User: A leucine on one loop of the target, a DinB family protein from the Bacteroidota/Chlorobiota group, is surrounded by side chains from three helices of a minibinder.

The target sequence is: MKKSIYQSQLMFNMNERLFLNALEGLTDDQTRERLSDHNNPLIWIATHTVWARYNALTFLGQPAKNPFEGMFEKFKAYDPADKYPTLDVVKEEWKKASTLLKSALEAVTEEQLAADSPLKSPIGDFTNGGTIAFLAQHESYDIGQIGFLKKYYTSKAMAY

The starting binder is: SILEERVEALIKALANGEDLFAIFDKYDDDELKDIAYEAVKRLMIEDLKLLRDLSSAFYDYIKENGKKAFTLFDLYMPN

Here is the predicted structure of the unmutated complex.
């Protein structure tokens, strides 16, 4: 267990379950609804969450092909004309990304984690370990938004 | 294309240790988003040391000048 990412690992492990819990009971139609003309639908947020988990692999030195590459980069906003995946596809890709991330977190070394990240994240720690901590926070924020919408559409809170 | 020429010019200037702030000042946010994104994509594969230099220079530029609304990290990993 690497001390520099211990808490981040715990967050990713818990979020693996929480993401799926946050999606429980939703229909594809509900995930495409918008609260307003300037809110992102749930499906955008969930797809973004999976996309980000795949990209975390790059910062761990184990890059994998991102199935949603191109959907979010350069601040691409939600576009109702774009095709977003079904919930089943999102869940399938989440499970694949989570398997890869677990393996990458087990394989990463303290030297790799202490090295400077190729990009400076908002967390204020510019090592790869710092970037990983930011990505765990980023994911938890997305899951929180999904959980809010899940309760809004289904009248049931997500399980923790 | 114009985008390709601008990306090559940025990477060349970076590699030569030229004043990147003068280059960043030449472009509005939309233009710089395109140029910077393509540079990040190339350097992520080709030269992580240059990418770190570019990321640091751009971060310092925003911090000192407050003119651009994004970092290279945000461009690559937006919320």
């Amino acid at each position: 267990m690497k001390k520099s990412i211990y808490q981040s690992q715990l967050m990713f492990n818990m979020n693996e379950r929480l993401f799926l819990n946050a999606l429980e009971g939703l229909t594809d139609d509900q995930t495409r609804e918008r609260l307003s003309d300037h809110n992102n639908p749930l499906i955008w947020i969930a797809t973004h969450t999976v996309w980000a988990r795949y990209n975390a692999l790059t910062f761990l030195g184990q890059p994998a092909k991102n199935p949603f590459e191109g959907m979010f980069e350069k601040f691409k906003a939600y576009d109702p004309a774009d095709k977003y995946p079904t919930l089943d596809v999102v869940k399938e890709e989440w499970k694949k990304a989570s398997t890869l991330l677990k393996s990458a977190l087990e394989a990463v070394t303290e030297e790799q984690l202490a090295a400077d990240s190729p990009l400076k994240s908002p967390i204020g720690d510019f090592t790869n370990g710092g970037t990983i901590a930011f990505l765990a926070q980023h994911e938890s924020y997305d899951i929180g938004q999904i959980g809010f919408l899940k309760k809004y559409y289904t009248s049931k809170a997500m399980a923790y | 294309s114009i985008l390709e020429e601008r990306v090559e010019a940025l990477i060349k200037a970076l590699a030569n240790g030229e004043d990147l702030f003068a280059i960043f000042d030449k472009y509005d946010d939309d233009e710089l988003k395109d140029i910077a994104y393509e540079a990040v994509k190339r350097l992520m594969i080709e030269d992580l040391k240059l990418l770190r230099d570019l990321s640091s220079a751009f971060y310092d530029y925003i911090k000192e000048n407050g003119k651009k609304a994004f970092t290279l990290f945000d461009l690559y990993m937006p919320n």

What else makes up the site?

Reply: That leucine is the target's L119, in a loop running from D116 to P122. The site also includes a helical surface bearing W51, N55, T58, F59, F134 and L135, and another loop carrying K74 and F75. All the structures here are computed, so every effect on binding is a prediction rather than a measurement.

User: The binder's M77, in its C-terminal loop, lies against target W51, A52, N55 and F59. What does M77F do?

Reply: Predicted affinity falls, and the variant has no reliable pose. A rigid ring may be harder to accommodate than methionine in this design, but there are no contacts to confirm that. The starting design remains the current lead.

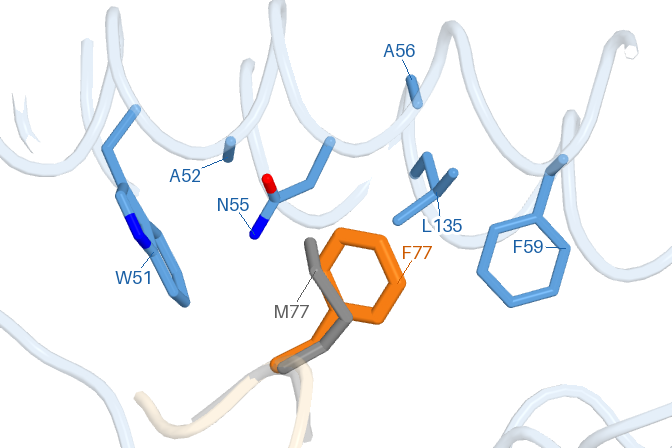
M77F near target W51, A52, N55 and F59, with the old side chain gray, the new one orange and target residues blue. Dashes in these pictures mark polar contacts in a single prediction; some don't hold up in repeat predictions, and the text doesn't count them.

User: The binder's F73, in helix 5, sits among target F59, L119, K120, S121, P122 and F134. How does F73H fare?

Reply: It brings a steep fall in predicted affinity, with no dependable placement on the target. Histidine is smaller and more polar, so it probably suits this largely hydrophobic pocket poorly. F73 stays.

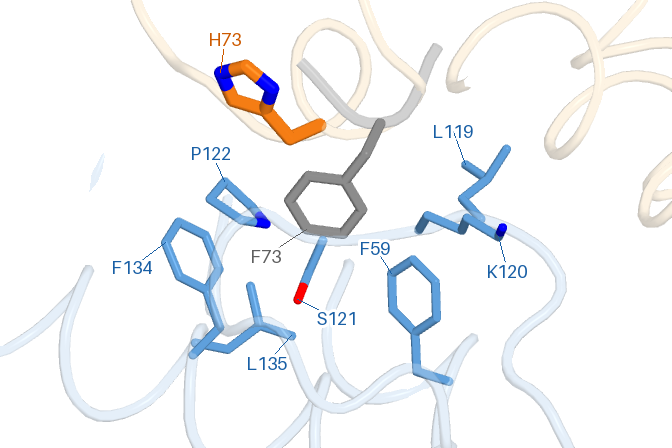
F73H overlaid on the earlier design's pose, with target L119, P122 and F134.

User: What about S56A with Y76F? The binder's S56, in helix 4, only grazes target K120, while Y76, in helix 5, rests on target F59 and L119.

Reply: Predicted affinity falls sharply, and the binding geometry is uncertain. Each mutation removes a hydroxyl, but the variant cannot tell us whether either loss is responsible. The pair is dropped.

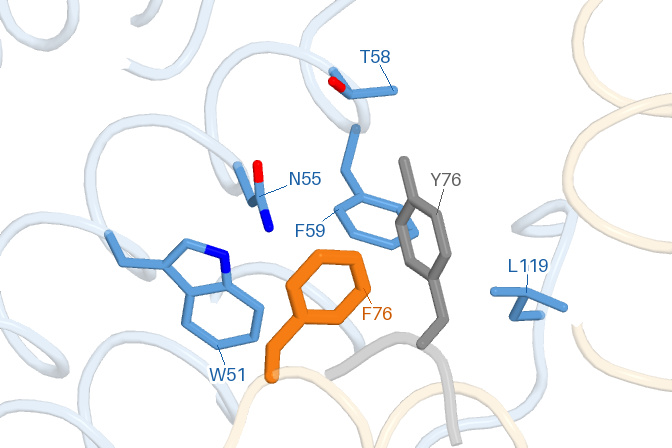
Y76F superimposed on the earlier design's pose, beside target N55, F59 and L119.

User: Suppose Y76T replaces that same tyrosine, while L72E changes a helix 5 leucine at the fringe of target L119?

Reply: The fall in predicted affinity is large, and no convincing complex emerges. Threonine gives up the ring's broad surface and glutamate brings charge near a hydrophobic residue, so either could be costly. Neither is kept.

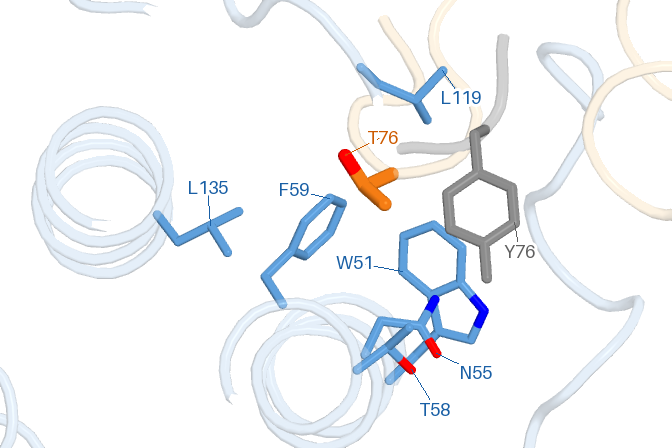
Y76T laid over the earlier design's pose, near target T58, F59 and L119.

User: L48N alters a helix 4 leucine that brushes target P118, and F73Y alters the ring between target L119, P122 and F134. What happens?

Reply: Predicted affinity falls a long way, leaving the pose unresolved. The pocket may have no room or partner for tyrosine's hydroxyl, though L48N could also contribute. The current lead is unchanged.

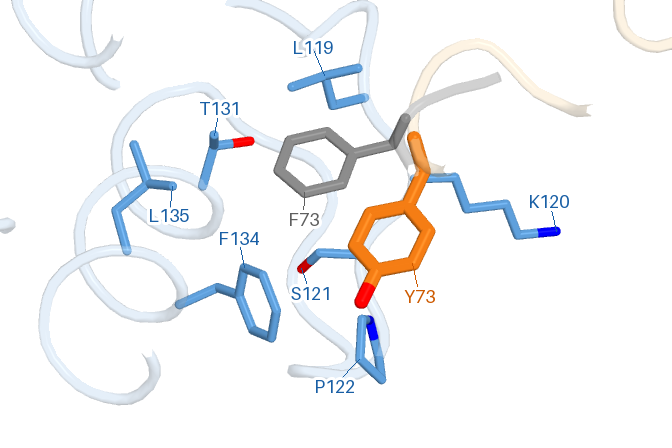
F73Y with target L119, P122, F134 and L135.

User: The binder's S55, in helix 4, touches target L119 and hydrogen-bonds to the backbone of K120. And S55A?

Reply: With alanine there, predicted affinity falls and the pose becomes unreliable. Alanine cannot make that side-chain hydrogen bond, which may help position this design against the target loop. Serine stays.

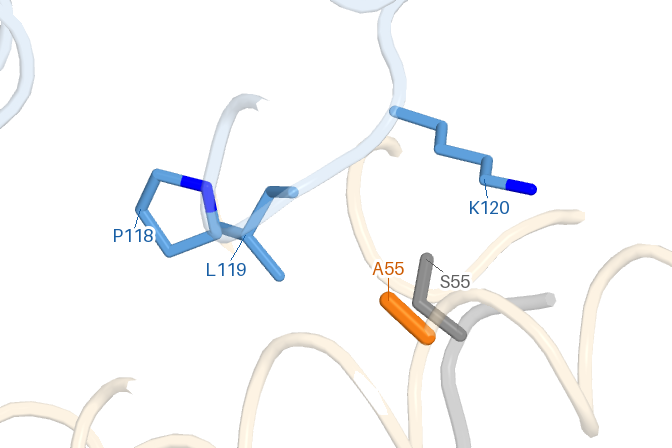
S55A beside target P118, L119 and K120.

User: In helix 5, the binder's D74 leans on target F75. Does D74E matter?

Reply: Predicted affinity rises, and this variant becomes the current lead. E74 still leans on target F75, so the contacts don't explain the gain. Glutamate generally favors helices more than aspartate does, which is one possible reason.

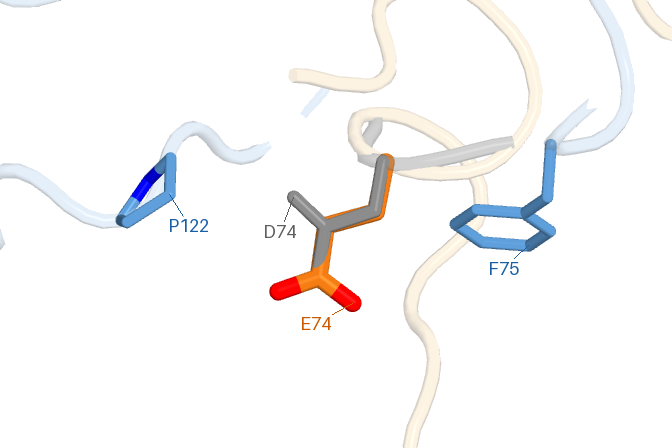
D74E with target F75 and P122.

User: The binder's V40, in helix 3, meets target L119, and L51, in helix 4, meets both P118 and L119. What comes of V40Q with L51M?

Reply: A large fall in predicted affinity, without a trustworthy pose. A polar amide and a more flexible chain may loosen the hydrophobic cover around target L119, though their effects cannot be separated. Both are discarded.

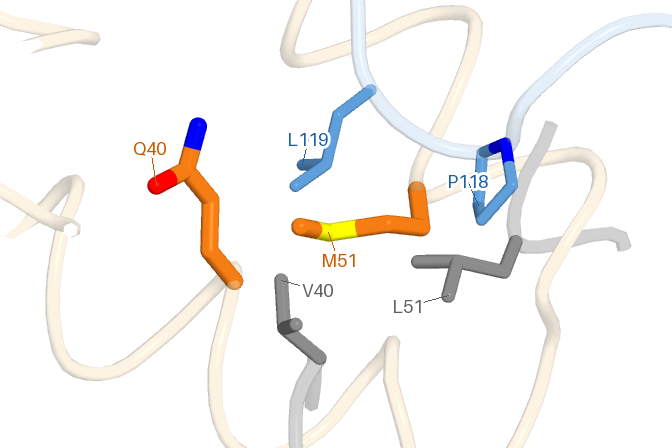
V40Q and L51M around target P118 and L119.

User: How about M44Q with R52T? In the current lead, helix 3's M44 contacts target T58, P118 and L119. Helix 4's R52 lies along target D116, S117 and P118, hydrogen-bonding to the D116 backbone.

Reply: Predicted affinity falls heavily, and the binder finds no well-defined position. Glutamine adds polarity to a nonpolar contact, and threonine is probably too short to reach the backbone that arginine holds. Either could account for it, and neither is retained.

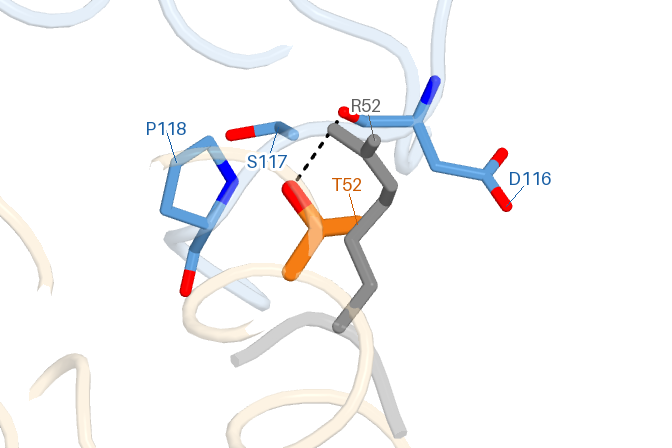
R52T next to target D116, S117 and P118.

User: Take L48R together with M77F. The binder's L48 now rests on target P118, and M77 still contacts target W51, A52, N55 and F59.

Reply: Here predicted affinity rises, and both mutations enter the current lead. R48 keeps the P118 contact and adds a hydrogen bond to the target's F59 backbone, while F77 settles against target N55, F59 and L135. The binder's K41 gains a salt bridge to target E69 and M44 reaches F59, although V40 leaves target L119, and M44 and R52 leave P118.

Since M77F alone lowers predicted affinity in the starting design, its effect seems to depend on context. R48 may support a slightly shifted fit that accommodates the ring, but E74 is also present now, and L48R is not tested alone.

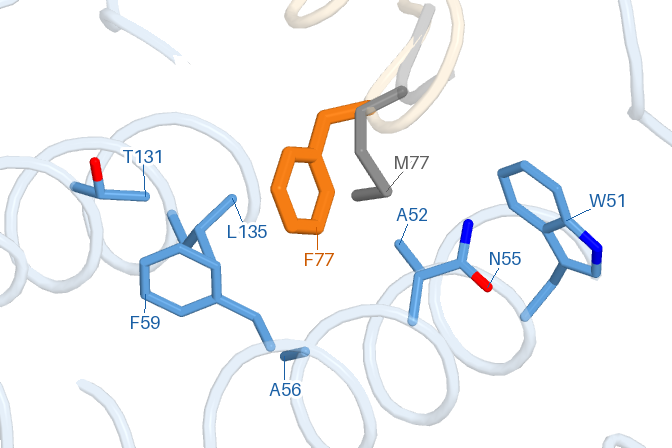
M77F among target W51, N55, F59 and L135.

User: The binder's F73 now contacts target L119, K120, S121, P122 and F134. What does F73M give?

Reply: Predicted affinity falls substantially, so F73 stays. Methionine keeps much of the pocket and reaches target T131, but misses P122. The binder's L51 also loses target L119 and F77 loses F59, despite some new contacts nearby. Hydrophobicity alone seems insufficient, and the flat ring's shape probably matters.

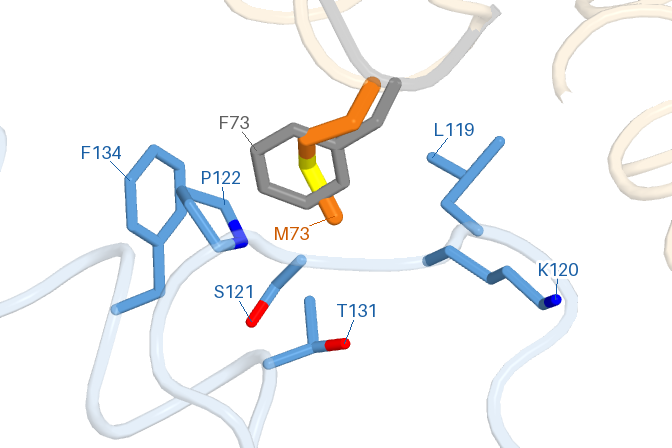
M73 from the F73M mutation, with target L119, P122, T131 and F134.

User: And M44I with F77E? The binder's M44 lies across target T58, F59 and L119, and F77 against target N55, F59 and L135.

Reply: There is a steep fall in predicted affinity and no credible pose. Burying a carboxylate beside target F59 and L135 is likely costly, and branched isoleucine may not match methionine's reach. The current lead keeps M44 and F77.

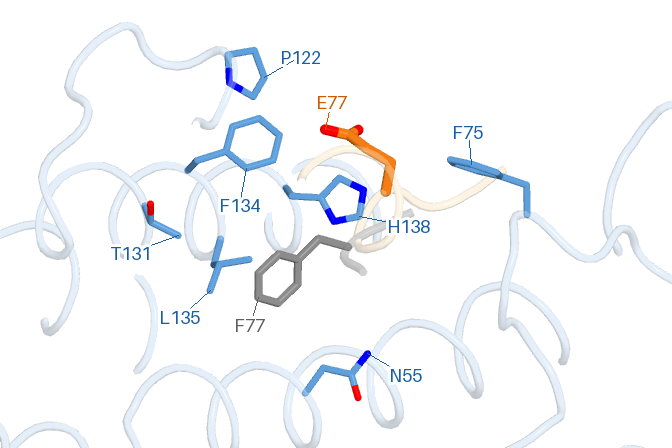
F77E near target N55, F134, L135 and H138.

User: The binder's F70, in the loop before helix 5, contacts target F75, and L72 skims target L119. What do F70N and L72P do together?

Reply: Predicted affinity falls markedly, and both are set aside. The new residues touch the same partners, and the binder's L75 loses target K74, which seems too little to explain the drop. Proline may strain helix 5, or asparagine may be a weak substitute for an aromatic neighbor to target F75.

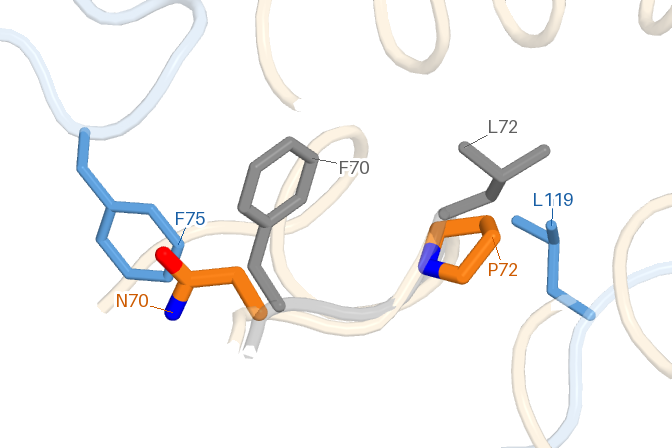
F70N and L72P with target F75 and L119.

User: Consider D34G with Y76F. The binder's D34, in helix 3, forms a salt bridge with target K74. Y76 now contacts target N55, T58 and L119, hydrogen-bonding to N55 through both backbone and side chain.

Reply: This pair makes predicted affinity rise and gives the new current lead. F76 keeps the packing and its backbone hydrogen bond, so the hydroxyl appears dispensable here. G34 hardly reaches target K74, but the binder's D30 takes over the salt bridge. The binder's Y37 and L75 lose K74, while Y37 gains a contact with target W51 and a hydrogen bond to N55. These replacements may explain the gain, though neither mutation can be credited alone.

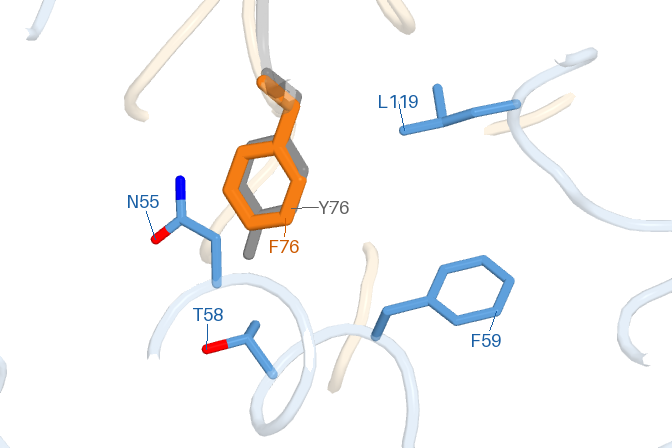
Y76F against target N55, T58, F59 and L119.

User: In helix 3, the binder's K33 lies against target K74 and F75, and I45 against target T58, G61 and P63. How does K33F with I45V turn out?

Reply: Predicted affinity rises, and the current lead takes both. F33 has the same partners as the lysine, while V45 retains only target P63. Plausibly the ring suits target F75 and removes a positive charge beside K74, but the two contributions are not isolated.

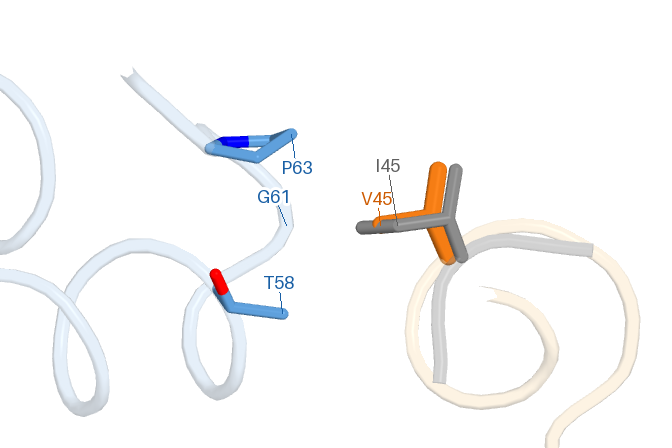
I45V beside target T58, G61 and P63.

User: What if F73W goes into the pocket where the binder's F73 meets target L119 through P122 and F134?

Reply: Predicted affinity falls, though less severely than with histidine or methionine. Tryptophan keeps those contacts and adds target T131 and L135, and the binder's L72 closes onto target L119. More contact evidently need not mean a better fit, and the larger ring may crowd the pocket. F73 is retained.

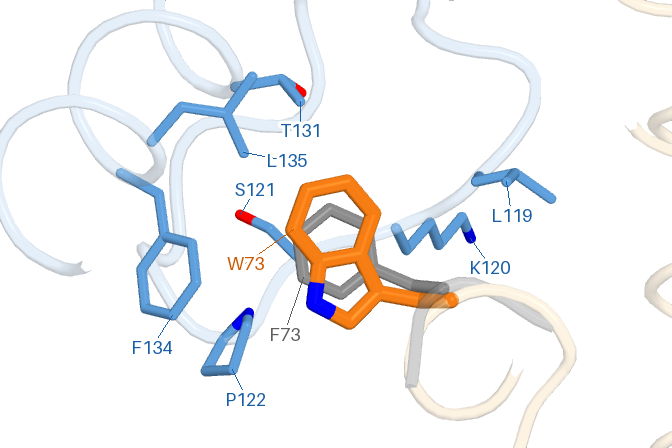
F73W among target P122, T131, F134 and L135.

User: F73L changes that same pocket residue, and F77N changes the ring touching target N55, A56, F59 and L135. What is their joint effect?

Reply: Predicted affinity falls far below that of the current lead, with no secure pose. Removing both rings probably leaves the target's hydrophobic surface poorly filled, though each mutation's share is unknown. Neither carries forward.

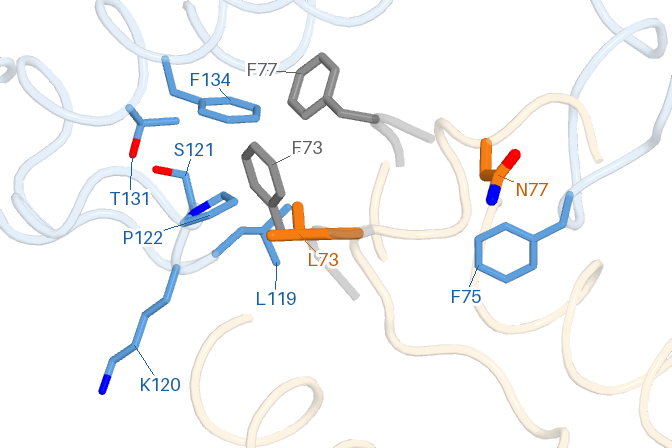
F73L and F77N overlaid on the earlier design's pose, with target L119, P122 and F134.

User: What about F77H alone, at that spot between target N55, A56, F59 and L135?

Reply: It causes a large fall in predicted affinity and is not kept. H77 touches only target L135. The binder's M44 regains target P118, but F33 loses target F75, and P78 loses a backbone hydrogen bond to target H138. A smaller, polar ring probably anchors the binder's tail less well.

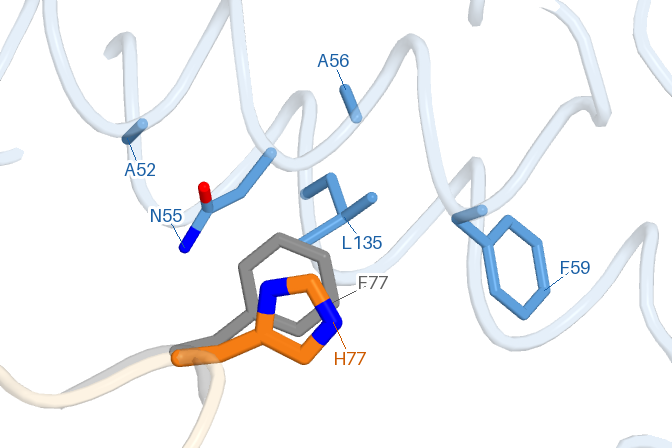
F77H with target N55, A56, F59 and L135.

User: Which design is best overall, and what does this target want?

Reply: The current lead, carrying K33F, D34G, I45V, L48R, D74E, Y76F and M77F, has far higher predicted affinity than the start and a confidently modeled interface.

Its sequence is: SILEERVEALIKALANGEDLFAIFDKYDDDELFGIAYEAVKRLMVEDRKLLRDLSSAFYDYIKENGKKAFTLFELFFPN

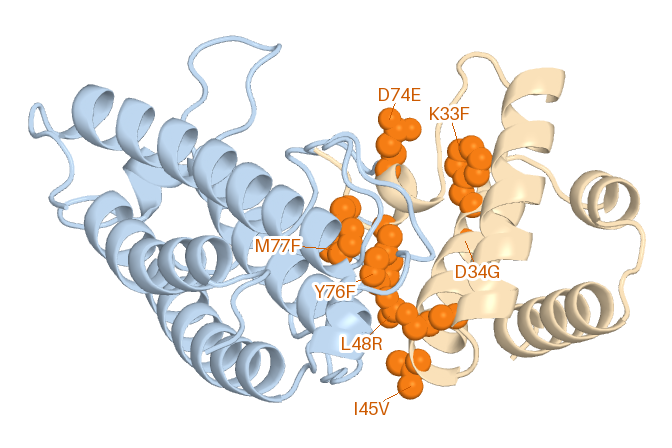
The whole final complex, with the target pale blue, the binder pale orange and side chains that differ from the start as orange spheres.

The predictions favor a hydrophobic center. The clearest preference is for phenylalanine at binder position 73, between the target's L119 to P122 loop and F134. In this design, F77 covers target F59 and L135, while the binder's M44, L51 and F76 enclose target L119. The binder's F33 and F70 add rings beside target F75, though much of this evidence comes from paired mutations.

Around that center, the favored design places polar groups where they have partners. Its R48 hydrogen-bonds to target N128 and the F59 backbone, R52 to the D116 backbone, Y37 to N55, and the P78 backbone to H48 and H138. Its D30 and K41 form salt bridges with target K74 and E69. Glutamate is preferred to aspartate at binder position 74, and serine to alanine at 55, at least in the starting design.

The predictions argue against changing the size or polarity of the binder's F73 and against polar or charged residues at 77. Less certainly, they disfavor added polarity around target L119 and proline in helix 5.